How does one small protein grip both a greasy helical surface and the charged side chains beside it? That was the problem posed by this site on a bacterial XRE family transcriptional regulator, where leucine, valine and methionine lay next to a patch rich in glutamate. The structures and binding changes described here were predicted by computation, not observed.

The target sequence: MQVHTEPETLGKIIKAARQRSELTMEELAERIGITERYLYRIENEGKKPSYDILYKLIRELSISPDLIFYPEKPSKESEVENLIRMLYTCDERSLEVVKATAKALIGTASEK

The starting minibinder, 91 residues long: SLEKRVARLVKRLVRLFAKFAPVAKKNPKKGKKYNKDAIRILAFLINILKLVEYAMATKDPKKKARYIRKLKRELDKAERKIDAFEKKVNQ

The two are predicted to dock like this:
Amino acid sequence: MQVHTEPETLGKIIKAARQRSELTMEELAERIGITERYLYRIENEGKKPSYDILYKLIRELSISPDLIFYPEKPSKESEVENLIRMLYTCDERSLEVVKATAKALIGTASEK
Amino acid sequence: SLEKRVARLVKRLVRLFAKFAPVAKKNPKKGKKYNKDAIRILAFLINILKLVEYAMATKDPKKKARYIRKLKRELDKAERKIDAFEKKVNQ
């Protein structure tokens, strides 16, 4: 199967997302269960991550799949879109907390 | 403890957003201006909640200590953003 994104381009996407999240390579590698050296090779040396590692990277960094698979798509990501992607990976307890704060913001609690 | 600090942050944020919601409805220009700040604060909250999850799930004391240090830094950032937002809401 042909990959649409070149390995070095994928590495740049992952590196930029890690840096925007203010994570060190050590912190990210620890979270997804790989070595710093393996992550360095993915980010900087064109090492192709396995599907499992790519899956974890995308979810941990809330990367839009469109950046990887549809790079020709013109878009400056909105903050709402990023927030929605972050919500997809929240556990149930965290979602309840976020629902409470979001309901307060939109005034749903005051309807009663 | 850090869990209590997170709980206080959430409670403060819920109260602050509840104050802001009617102001934003009555003044759409002010609401549009400050909704971006509120969305950014929600994103920071999500990140904090994920750090709590990682810290509680890990059994390795060294990894746990690293997550706790990061959590403290992110809580400091969140509190500063909430302080700034509160000043805007109270104006």

The binder's first two helices lay against the target's hydrophobic surface, and its third faced the glutamates. Each round made one replacement in the binder and compared the result with the running best.

## Round 1: position 50

Asparagine in place of Lys50, on the second helix, was predicted to be severely damaging. The lysine had hydrogen-bonded to the target's Thr89 and the backbone of Met86. Asparagine may have been too short to do likewise, but the variant could not be placed reliably on the target.

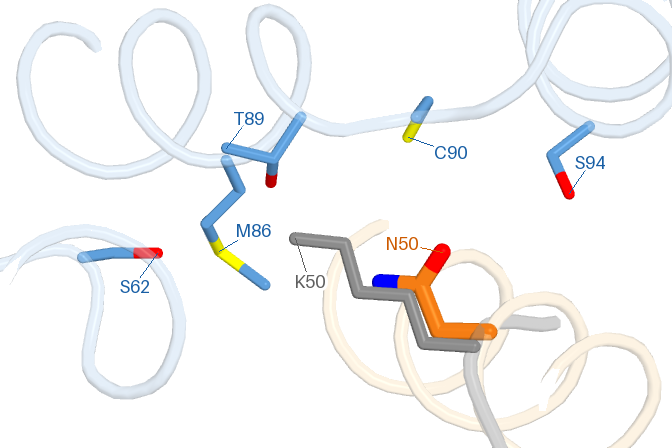
Asparagine (orange) in place of Lys50 (gray), overlaid on the earlier pose, with target residues including Met86 and Thr89 in blue. These views use one predicted model apiece and draw its polar contacts as dashes; the discussion ignores those that don't recur across predictions.

## Round 2: position 45

Tryptophan in place of Leu45, also on the second helix, was predicted to be damaging. Leucine had grazed the target's Val97 and Thr101, whereas the ring only brushed Val97. The binder's Leu13 gained packing against target Thr101, but its Lys50 stopped packing against target Thr89, so the bulk perhaps shifted the fit.

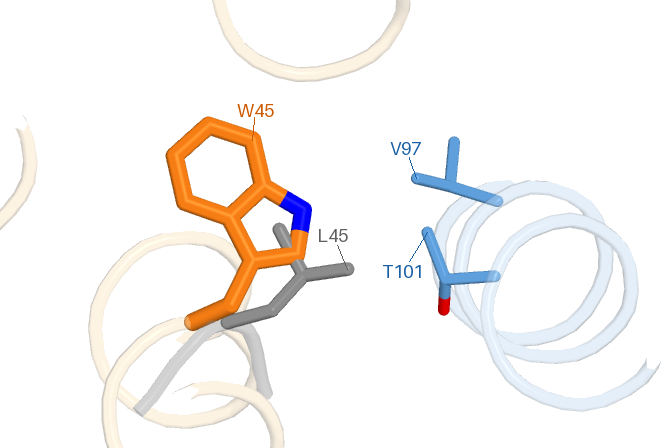
Tryptophan in place of Leu45, with target Val97 and Thr101.

## Round 3: position 54

With leucine in place of Tyr54, further along that helix, the predicted effect was damaging. Tyrosine had rested against the target's Arg31 and Glu60 and hydrogen-bonded to the latter. Leucine hardly reached Arg31 and had no hydroxyl to offer, which probably explained the cost.

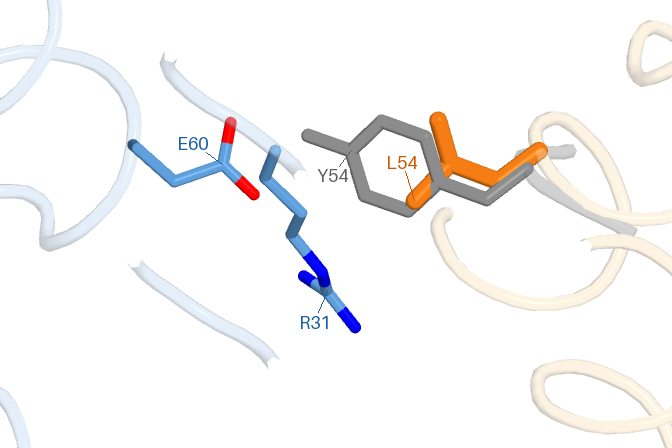
Leucine in place of Tyr54, with target Arg31 and Glu60.

## Round 4: position 18

On the first helix, valine in place of Ala18 was predicted to be damaging. Alanine had only skimmed the target's Ala104. A branched side chain may have lacked room, though no dependable arrangement of the complex emerged to show it.

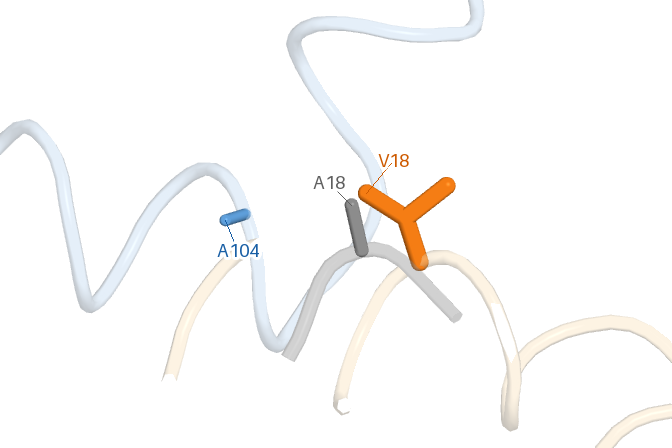
Valine in place of Ala18, overlaid on the earlier pose, with target Ala104.

## Round 5: position 14

Arginine in place of Val14, a turn away, was predicted to be advantageous. Like valine, it packed against the target's Thr101, but it added a hydrogen bond, and the binder's Leu13 and Leu42 settled onto the same threonine. A long stem with a polar tip plausibly suited a partner bearing both methyl and hydroxyl groups. Arg14 joined the running best.

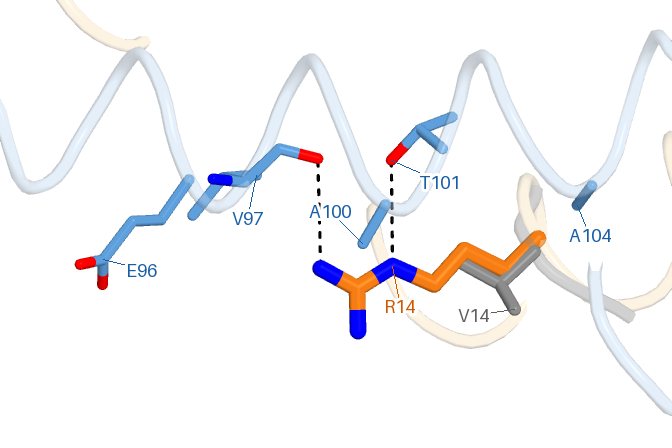
Arginine in place of Val14, with target Val97, Thr101 and their neighbours.

## Round 6: position 50

Aspartate in place of Lys50 was predicted to be highly damaging. In the running best, lysine had hydrogen-bonded to the target's Met86 backbone and leaned on Cys90. Like asparagine, aspartate left the binder's placement uncertain, suggesting that length, positive charge or both mattered here.

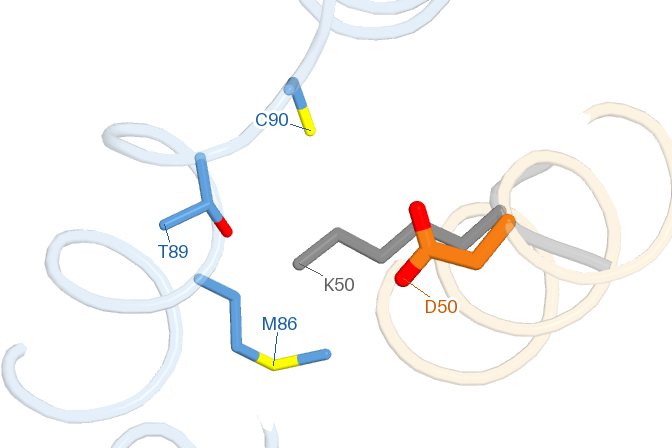
Aspartate in place of Lys50, overlaid on the earlier pose, with target Met86, Thr89 and Cys90.

## Round 7: position 10

For tryptophan in place of Val10, on the first helix, the predicted effect was severely damaging. Valine had made a compact hydrophobic contact with the target's Val97. The ring probably overfilled that space, although the variant gave no trustworthy pose.

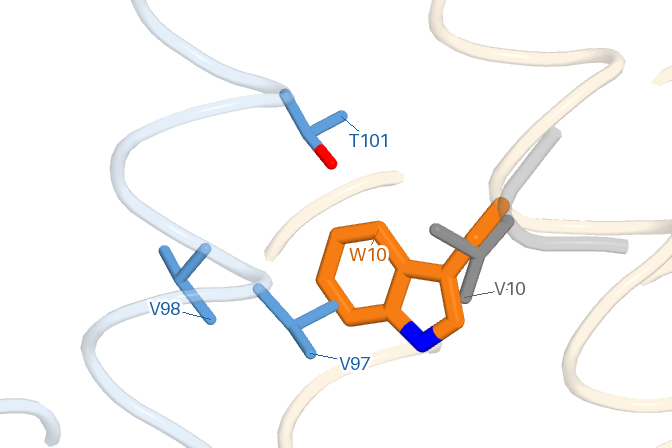
Tryptophan in place of Val10, overlaid on the earlier pose, with target Val97, Val98 and Thr101.

## Round 8: position 40

Glutamate in place of Arg40, on the second helix, was predicted to be strongly damaging. Arginine had lain against the target's Glu79 and formed a salt bridge with it. The replacement put negative charges side by side, and their likely repulsion apparently outweighed new packing on that glutamate by the binder's Lys36.

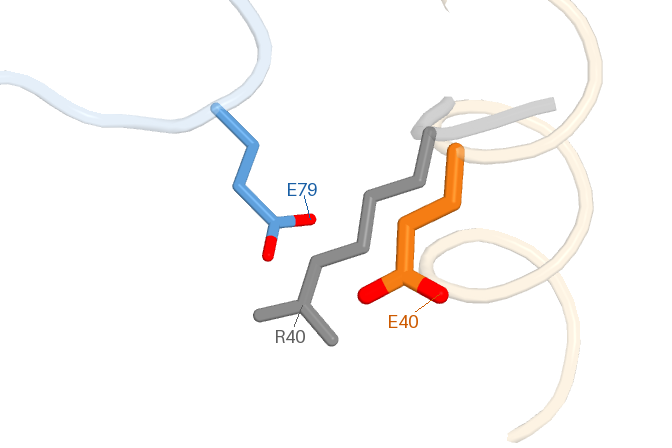
Glutamate in place of Arg40, with target Glu79.

## Round 9: position 43

A turn further on, isoleucine in place of Ala43 was predicted to be tolerated. It kept alanine's contact with the target's Met86 and also reached Leu83. There seemed to be room for more hydrocarbon but no clear reward, and the running best retained alanine.

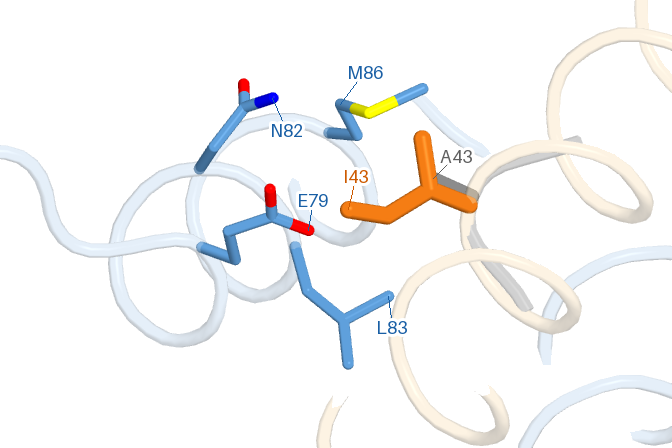
Isoleucine in place of Ala43, with target Leu83, Met86 and their neighbours.

## Round 10: position 54

Serine in place of Tyr54 was predicted to be severely damaging. The contacts with the target's Arg31 and Glu60 vanished, although binder Leu42 gained one with target Ala102. Neither leucine's bulk nor serine's hydroxyl had sufficed, implying that the site favored a ring that could both pack and carry a hydroxyl across the gap.

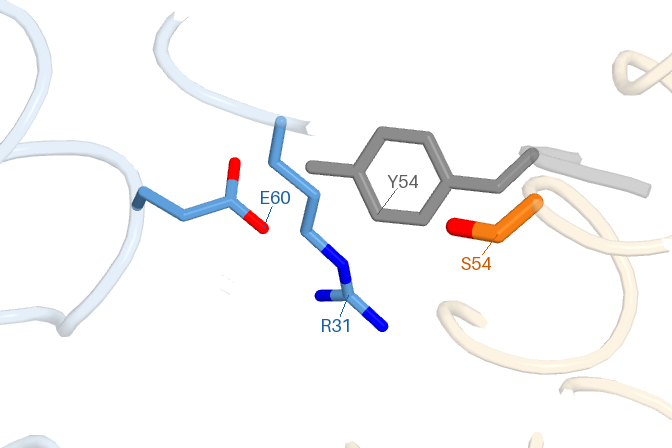
Serine in place of Tyr54, with target Arg31 and Glu60.

## Round 11: position 42

Phenylalanine in place of Leu42, on the second helix, was predicted to be highly damaging. Leucine had nestled against the target's Leu83 and Thr101, while the variant could not be positioned with confidence. Since both side chains were hydrophobic, size or shape was the likely difficulty.

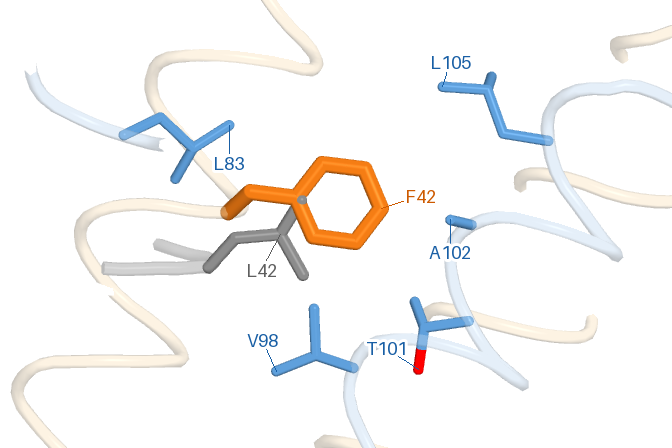
Phenylalanine in place of Leu42, with target Leu83, Thr101 and their neighbours.

## Round 12: position 21

With tyrosine in place of Ala21, on the first helix, the predicted result was damaging. Alanine's glancing contacts became real packing against the target's Leu105, Ile106 and Gly107, and binder Leu42 reached target Ala102. However, binder Tyr54 stopped packing against target Glu60, so the local gain may have disturbed a more valuable contact.

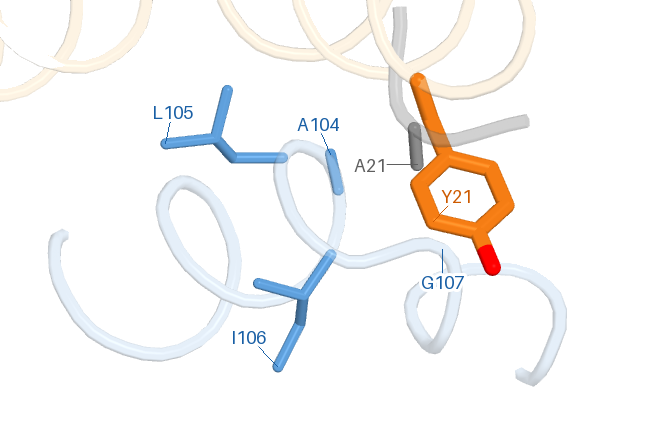
Tyrosine in place of Ala21, with target Ala104 through Gly107.

## Round 13: position 70

On the third helix, tryptophan in place of Lys70 was predicted to be advantageous. Lysine had offered a salt bridge to the target's Glu27 and a hydrogen bond to its Glu22 backbone. The ring instead spread over target Glu26, Glu27 and Glu30, perhaps profiting from their hydrocarbon stems. Meanwhile, binder Glu74 traded one like-charged target neighbour, Glu22, for another, Glu27. Trp70 was carried forward.

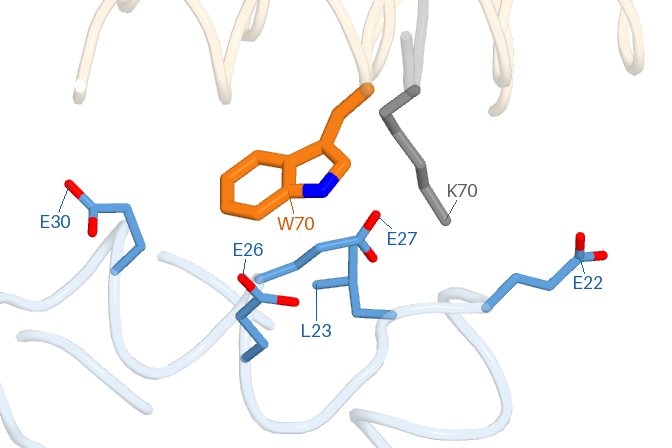
Tryptophan in place of Lys70, with target residues including Glu22, Glu26, Glu27 and Glu30.

## Round 14: position 53

Asparagine in place of Glu53, on the second helix, was predicted to be advantageous. Glutamate had pressed its negative charge against the target's Asp91, whereas the neutral amide hydrogen-bonded to it, presumably turning repulsion into attraction. Binder Ile46 also gained packing against target Cys90, while binder Lys50 lost its hydrogen bond to target Thr89. Asn53 entered the running best.

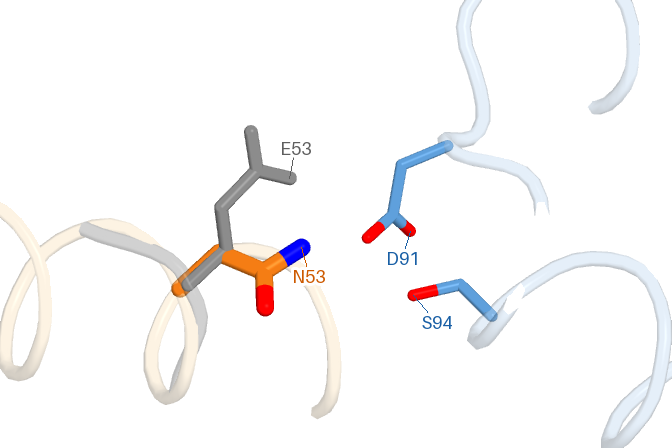
Asparagine in place of Glu53, with target Asp91 and Ser94.

## Round 15: position 35

Early in the second helix, tyrosine in place of Asn35 was predicted to be tolerated. The ring lay against the target's Leu105, which asparagine had scarcely reached. The added contact brought no evident benefit, and the replacement was not kept.

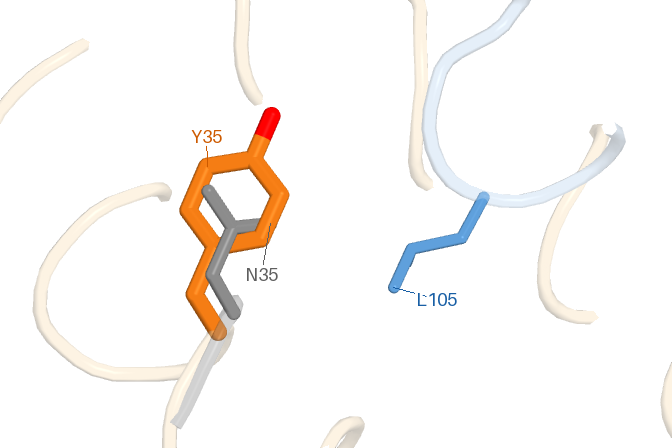
Tyrosine in place of Asn35, with target Leu105.

## Round 16: position 40

Lysine in place of Arg40 was predicted to be tolerated, leaving the running best unchanged. It preserved the salt bridge to the target's Glu79, added one to Glu22 and hydrogen-bonded to the target's Arg20 backbone. Set beside the glutamate variant, this suggested that positive charge mattered more than which residue supplied it.

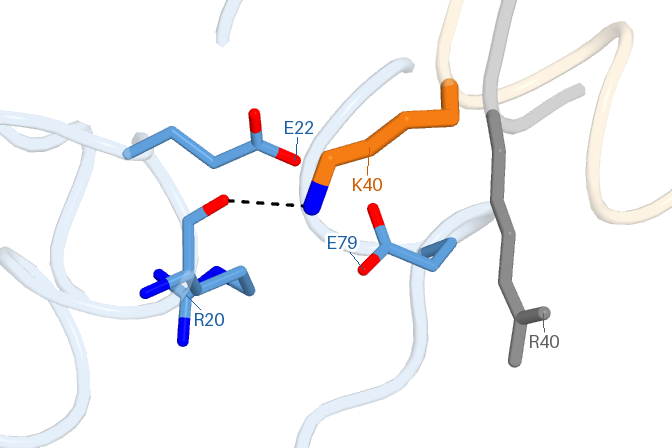
Lysine in place of Arg40, with target Arg20, Glu22 and Glu79.

## Round 17: position 73

Proline in place of Arg73 was predicted to be damaging. The salt bridge to the target's Glu27 disappeared, and proline, lacking a backbone amide hydrogen, may have distorted the third helix. Binder Leu51 also lost its packing against target Arg31. Hydrogen bonds gained by binder Lys50 and Asn53, to target Thr89 and Ser94 respectively, apparently did not compensate.

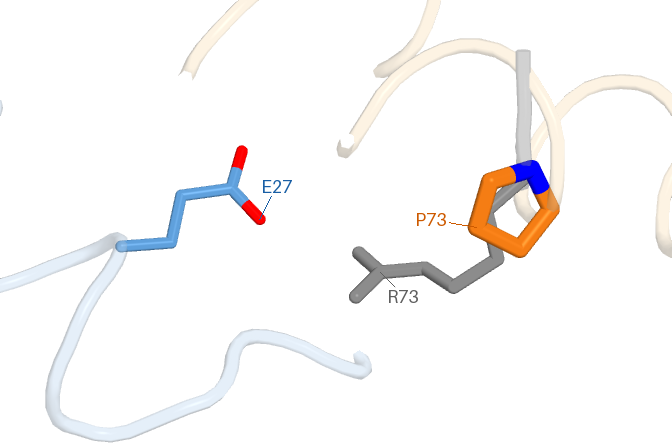
Proline in place of Arg73, with target Glu27.

## What the predictions favored

The highest-ranked variant combined Arg14, Asn53 and Trp70, which together were predicted to be strongly advantageous over the start.

Its sequence: SLEKRVARLVKRLRRLFAKFAPVAKKNPKKGKKYNKDAIRILAFLINILKLVNYAMATKDPKKKARYIRWLKRELDKAERKIDAFEKKVNQ

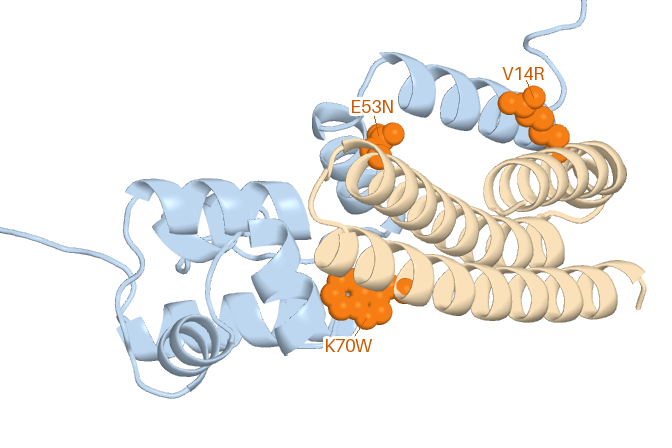
The final complex, with the target pale blue, the binder pale orange and the side chains differing from the start as orange spheres.

Against the target's hydrophobic helices, the predictions favored compact aliphatic side chains at binder positions 10 and 42, alongside the untested packing residues Phe17, Ile39, Ile46 and Leu49. Around that core they favored matched polar partners: arginine at 14 for target Thr101, a positive charge at 40 for target Glu79, a neutral amide at 53 for target Asp91 and tyrosine at 54 for target Arg31 and Glu60. Lysine was preferred at 50, although its contacts were no longer prominent in the final model. Facing the target's glutamate patch, a broad ring at 70 and arginine at 73 fared best.

The predictions argued against acids facing acids, short side chains at 50 or 54, proline at 73 and extra bulk at 10, 18, 21, 42 or 45. Added contact alone was not enough: they favored side chains that matched their partners in shape and chemistry.